User: How can a small helical binder grip a surface crowded with acidic side chains, with hydrophobic patches between them? The target is the UPF0231 protein HI_1724 from Haemophilus influenzae.

Target: MDFQFTHYQGNVSVKCSMEHIALANWFNTEVRSNSDKILTALSTAKSLIENQEKVLIGTEYTLFLNADEVMVRANNLAIESDEILEQDFHYYDEESLAFCGTQDFIHFLQSYVDFIA

Starting minibinder: SPKLTPEQIKALEEGIEIAKGIRTAIAKAVRENPEIAEEGFQARKALALTELKYEKMIRRAQQ

Structure prediction before any mutation:
């Protein structure tokens, strides 16, 4: 997973590759001014055991974590009409759904902690 | 909103858990076989959207 942290307008932002845009959006919207969300996500991901799932609900994005994978899902997918999901346009919005391995997610968050140190 | 029996709700909950298991197995397969990354991503997206549809059905039945 490729990512780059930068300082922007008194905050830290991240750019990710196209398949991880939803993760970048979670970071840039949920975390940008609240490092407690990073520490919570990091401790949660590190505490997972086999066959366990934990869910971190944000204002715009929700994380679904297990020992193998983290899924980032935009909350608006959960409240949108089923007609949007059933249309023949099978393009999933890259800004709304992303996956990464749980160890990659831990590395991502630890890299942020190192960046602000 | 449609009424579902307790047995139907349980079947949807089990379907969600099965779909999560398959999605996790595909994630493992993609890590070991990067050449299937696009197909693996599309399969995981489809499973995640199915999980979401079942979640919505359960939520509507409980209102």
């Amino acid at each position: 997973m490729d990512f780059q942290f930068t300082h922007y307008q008194g905050n830290v932002s991240v750019k990710c590759s196209m398949e991880h845009i939803a993760l970048a959006n979670w970071f840039n919207t949920e975390v940008r001014s609240n490092s407690d969300k990073i520490l919570t996500a990091l401790s949660t991901a590190k505490s997972l055991i086999e066959n366990q799932e934990k869910v971190l609900i944000g204002t715009e994005y929700t994380l679904f974590l297990n020992a193998d994978e983290v899924m980032v899902r935009a909350n608006n997918l959960a409240i949108e009409s089923d007609e949007i999901l059933e249309q023949d346009f099978h393009y999933y919005d890259e800004e709304s759904l992303a996956f990464c391995g749980t160890q990659d997610f831990i590395h991502f968050l630890q890299s942020y902690v190192d960046f602000i140190a | 909103s449609p009424k579902l029996t307790p047995e139907q709700i349980k079947a949807l909950e089990e379907g969600i858990e099965i779909a999560k298991g398959i999605r996790t197995a595909i994630a493992k397969a993609v890590r070991e076989n990067p050449e299937i990354a696009e197909e693996g991503f599309q399969a995981r997206k489809a499973l995640a959207l199915t999980e979401l549809k079942y979640e919505k059905m359960i939520r509507r039945a409980q209102q």

Advisor: It must offset the cost of pulling water away from those charges. None of these binders has been made or assayed, so structures and outcomes alike are predictions. Each variant is built from and compared with the incumbent, the best design so far.

User: Is the Arg23→Tyr variant better, worse or the same for binding?

Advisor: Far worse, by prediction. On the binder's first helix, Arg23 forms a salt bridge with target Glu69 and lies against target Met71 and Phe99. The variant has no reliable pose, but tyrosine lacks the charge for that bridge, a plausible cause.

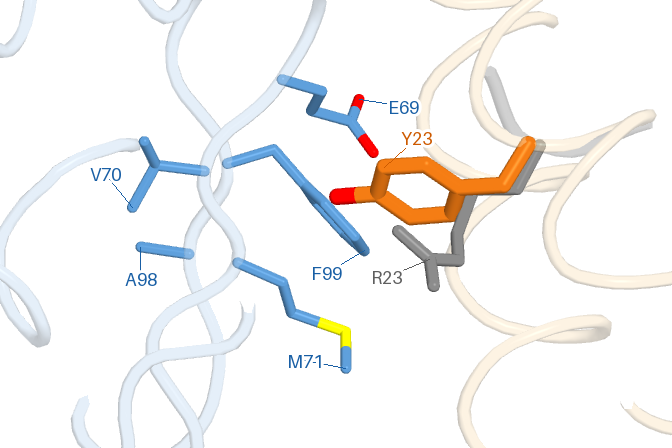
Arg23→Tyr laid onto the earlier design's pose, with the old side chain gray, the new one orange, and target residues including Glu69, Met71 and Phe99 blue. Only one of the repeated predictions is pictured each time, with dashes for its possible hydrogen bonds; the text follows the consensus of the predictions, so the two can differ.

User: With Lys20→Glu, is binding tightened or loosened?

Advisor: Loosened, by the look of the prediction. Lys20, also on the first helix, pairs with target Glu53. Glutamate would presumably repel that partner, though its placement is uncertain.

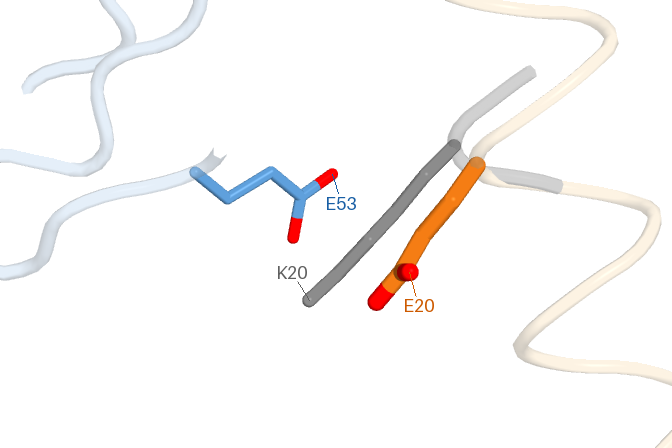
Lys20→Glu beside target Glu53.

User: Do Lys45→Phe and Leu52→Trp together improve recognition?

Advisor: No, predicted recognition worsens greatly. On the binder's second helix, Lys45 touches target Tyr92 and Leu97 and hydrogen-bonds to the former's backbone, while Leu52 rests on target Leu77 and Ala78. No dependable pose emerges. Lost polarity or added bulk could be responsible.

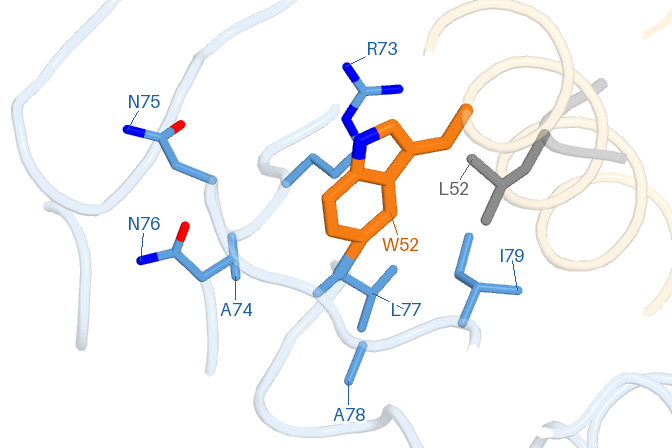
Leu52→Trp near target Arg73, Leu77 and Ala78.

User: What are Ala27→Leu and Lys53→Arg likely to do to binding?

Advisor: They are expected to diminish it sharply. Binder Ala27 sits against target Glu69, and binder Lys53 only grazes target Glu86. Leucine may crowd a close approach, but the pose is unresolved and this pair cannot separate the changes.

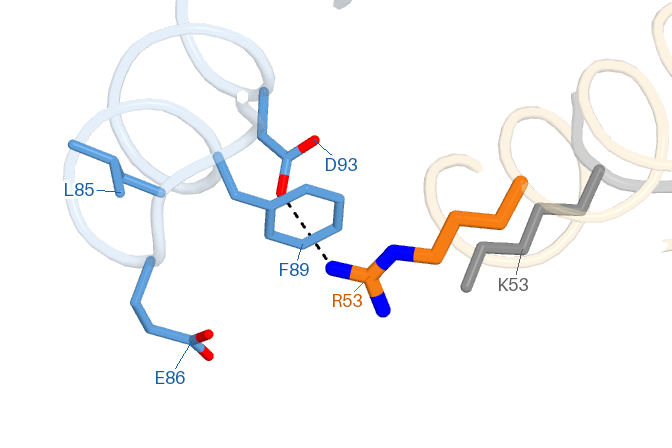
Lys53→Arg near target Leu85, Glu86 and Phe89.

User: Would Arg31→Val with Ala48→Val hurt how the binder sticks?

Advisor: Yes, it's predicted to hurt. Binder Arg31 engages both the charge and backbone of target Asp68, while binder Ala48 brushes target Met71, Leu97 and Phe99. Neither valine is placed reliably. The first gives up a positive charge, and the second may fit poorly.

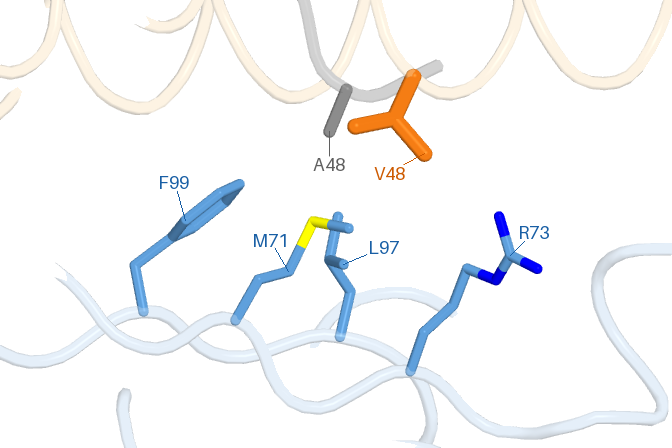
Ala48→Val near target Met71, Leu97 and Phe99.

User: Is Leu52→Met alone better, worse or the same as the incumbent?

Advisor: Worse, as computed, and without a settled pose. Branched leucine may fit target Leu77 and Ala78 better than the more flexible methionine does.

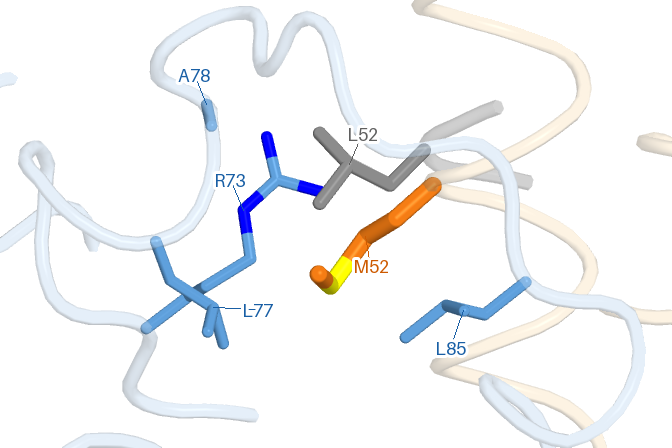
Leu52→Met near target Leu77, Ala78 and Leu85.

User: Do Leu49→Phe and Leu52→Phe tighten or loosen binding?

Advisor: They loosen it, going by the model. These second-helix leucines meet target Tyr92 and the target's Leu77–Ala78 patch, respectively. Rigid rings may suit those surfaces less well, but their positions are uncertain and neither can be blamed alone.

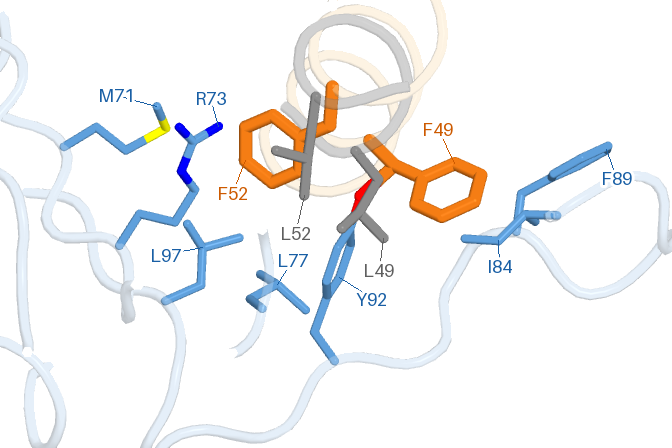
Leu49→Phe and Leu52→Phe near target Leu77, Phe89 and Tyr92.

User: Does Lys20→Ala confer improved recognition?

Advisor: No, modelled recognition becomes much worse, with no trustworthy pose. Alanine cannot bridge to target Glu53. Since a neutral replacement also suffers, losing lysine seems a better explanation at this position than repulsion alone.

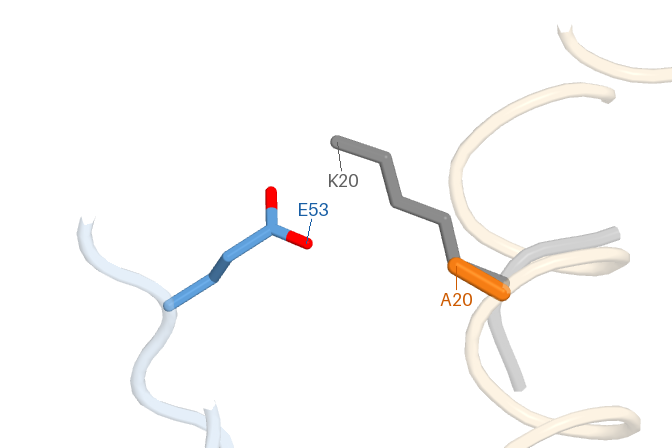
Lys20→Ala beside target Glu53.

User: What's Arg23→His likely to do?

Advisor: Likely diminish binding greatly, the prediction says. The geometry is unclear, but histidine is shorter and mostly neutral. Like tyrosine, it probably cannot replace arginine's pairing with target Glu69 while covering target Met71 and Phe99.

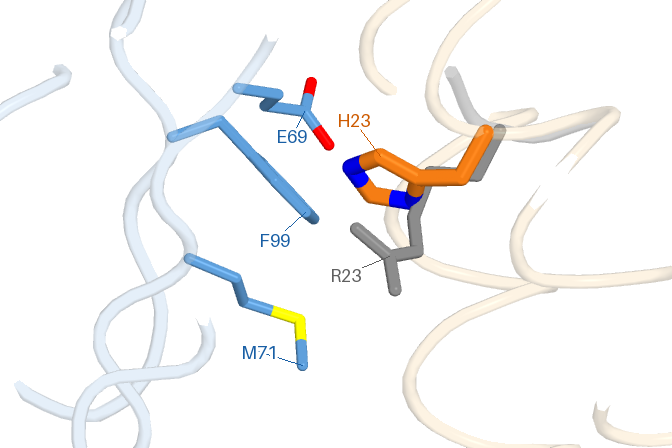
Arg23→His laid onto the earlier design's pose, near target Glu69, Met71 and Phe99.

User: Would Gly15→Ala with Glu32→Lys hurt binding?

Advisor: No, it's actually predicted to help. Neither first-helix position touches the target steadily, before or after, so contacts don't explain the gain. Alanine may stabilize the helix, and lysine may make the overall charge more attractive to an acidic target. Both changes carry forward in the new incumbent.

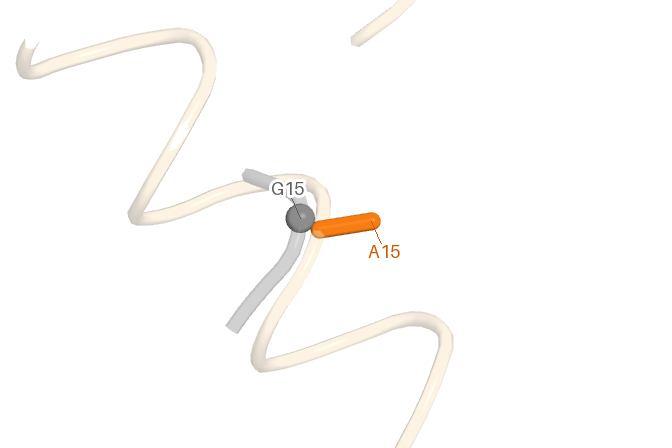
Gly15→Ala, with no target residue close enough to draw.

User: How does Ile26→Leu compare with that incumbent?

Advisor: It's predicted to be worse. Neither side chain makes lasting target contact from this first-helix position, so the cause is unclear. Packing within the binder is one possibility.

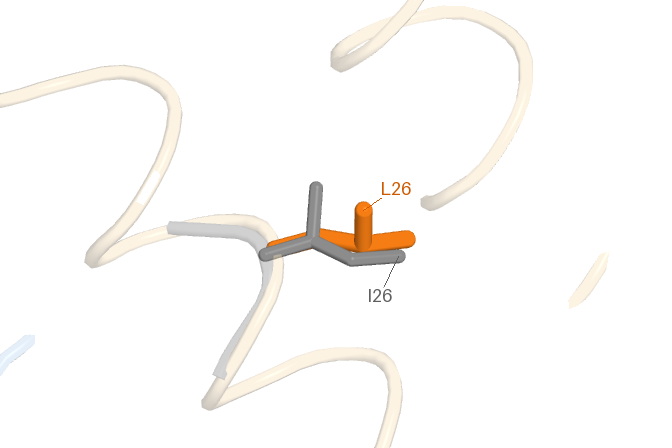
Ile26→Leu, with no target residue near enough to show.

User: With Lys53→Arg alone, is binding tightened or loosened?

Advisor: Seemingly neither, in the model, so the incumbent keeps lysine. In this background, either residue forms a salt bridge from the second helix to target Glu86. That casts suspicion on Ala27→Leu in the earlier pair, although the background differed.

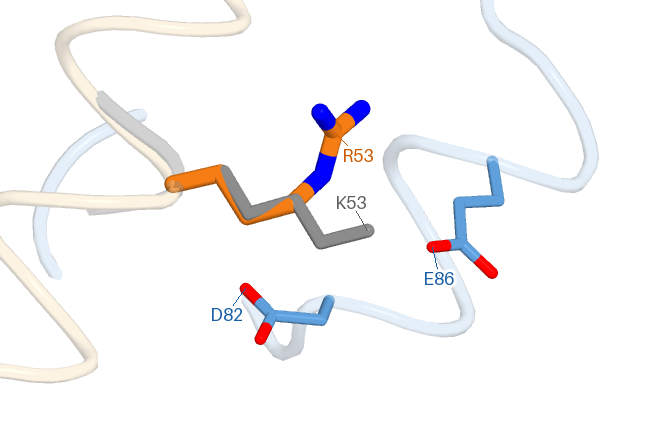
Lys53→Arg near target Asp82 and Glu86.

User: Does Lys45→Tyr improve recognition?

Advisor: No, computed recognition worsens. The incumbent's Lys45 lies against target Phe89 and Leu97 and forms a salt bridge with target Asp93. Tyrosine touches target Tyr92 and Leu97 and hydrogen-bonds to the Asp93 backbone, which apparently doesn't repay the lost charge.

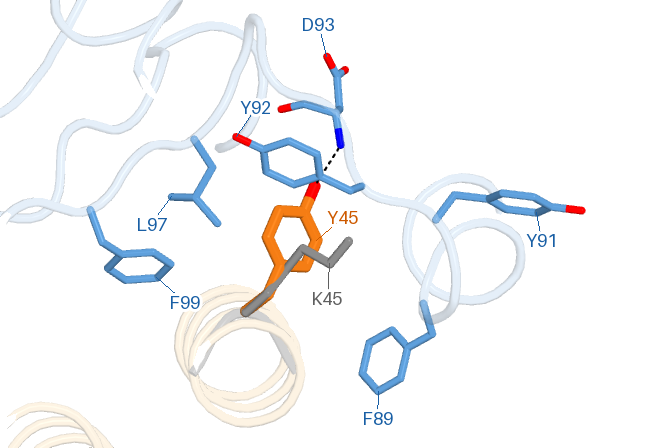
Lys45→Tyr near target Phe89, Tyr92, Asp93 and Leu97.

User: What should Thr24→Lys with Ala48→Glu do to binding?

Advisor: Diminish it severely, by prediction, leaving no convincing pose. Binder Thr24 hydrogen-bonds to target Asn66 and touches target Asp68, and lysine may be too long for that role. Glutamate at binder position 48 may bury a charge beside target Met71, Leu97 and Phe99. Either could account for the loss.

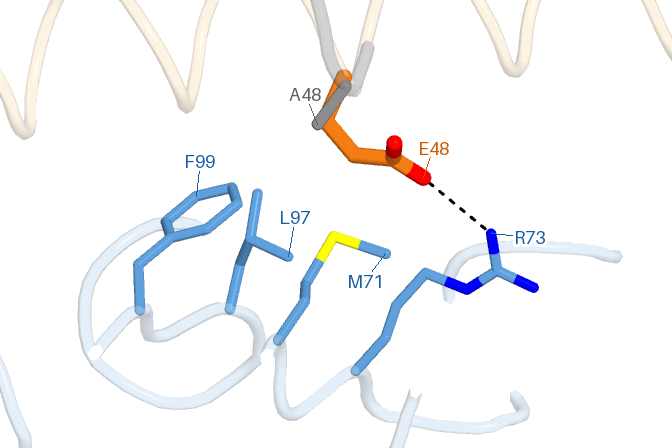
Ala48→Glu near target Met71, Arg73, Leu97 and Phe99.

User: Would Leu52→Met with Lys56→Tyr hurt how it sticks?

Advisor: Yes, it's predicted to hurt badly. Binder Lys56 donates hydrogen bonds to the backbone of target Leu77 and Glu80, beside the patch that binder Leu52 covers. The variant cannot be placed with confidence. Methionine was already unfavorable alone, and losing lysine's amino group may compound that.

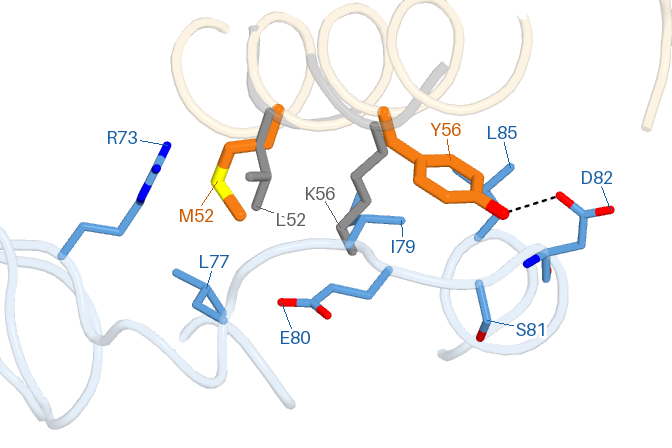
Leu52→Met and Lys56→Tyr near target Leu77, Glu80 and Asp82.

User: Is Arg44→Gln better, worse or the same?

Advisor: Far better, by prediction, and it joins the incumbent. On the second helix, Arg44 forms a salt bridge with target Glu69 and leans on target Phe99. Glutamine keeps the Phe99 contact and hydrogen-bonds to Glu69 instead. Binder Arg23, Ala27 and Phe41 gain packing against target Glu69, Asp68 and Glu19, respectively, while binder Arg31 loses its bridge to target Asp68. Perhaps the arginines were competing for Glu69, and a smaller, neutral donor lets the interface settle.

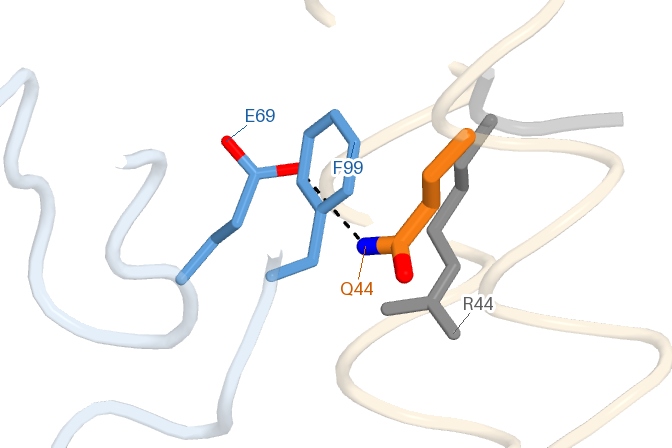
Arg44→Gln beside target Glu69 and Phe99.

User: Which design comes out best overall?

Advisor: The one carrying Gly15→Ala, Glu32→Lys and Arg44→Gln, which is predicted to bind far better than the start, with a confidently modelled interface.

Final design: SPKLTPEQIKALEEAIEIAKGIRTAIAKAVRKNPEIAEEGFQAQKALALTELKYEKMIRRAQQ

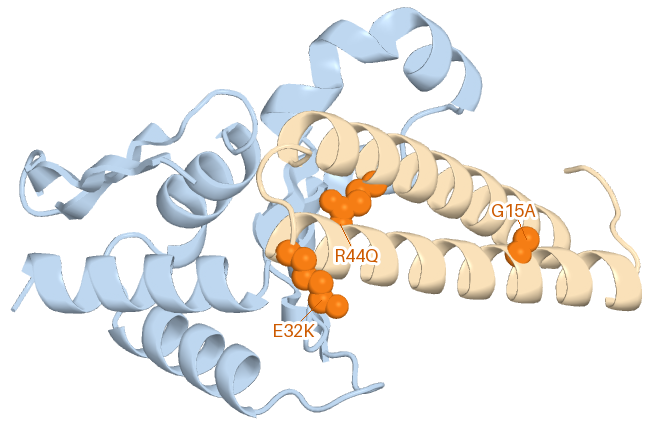
The final complex, with the target pale blue, the binder pale orange, and side chains that differ from the start as orange spheres.

User: So what does this target want from a binder?

Advisor: The predictions favor well-placed positive charges around modestly sized hydrophobic side chains. On the binder's first helix, that means Arg23 for target Glu69, Lys28 for target Glu50 and Asp68, Thr24 for target Asn66, and probably a small residue at 27. Binder Lys20 mattered in the starting design, although its bridge is absent from the final interface.

On the second helix, they favor neutral, polar Gln44 beside target Glu69, with binder Phe41, Lys45 and Ala48 around target Phe99. Leucines at 49 and 52 cover target Phe89 and Leu97, and Leu77 and Ala78, respectively. Binder Lys56 and Arg59 hold target backbone, binder Arg60 pairs with target Asp82, and either lysine or arginine at 53 serves target Glu86. Away from the interface, binder Ala15 and Lys32 are favored as a pair.

The predictions disfavor swapping the binder's contacting basic residues for rings, or replacing Leu52 or Ile26 with the alternatives tried. They also caution against maximizing salt bridges, since an acid that already has a charged partner may be better served by a neutral hydrogen bond.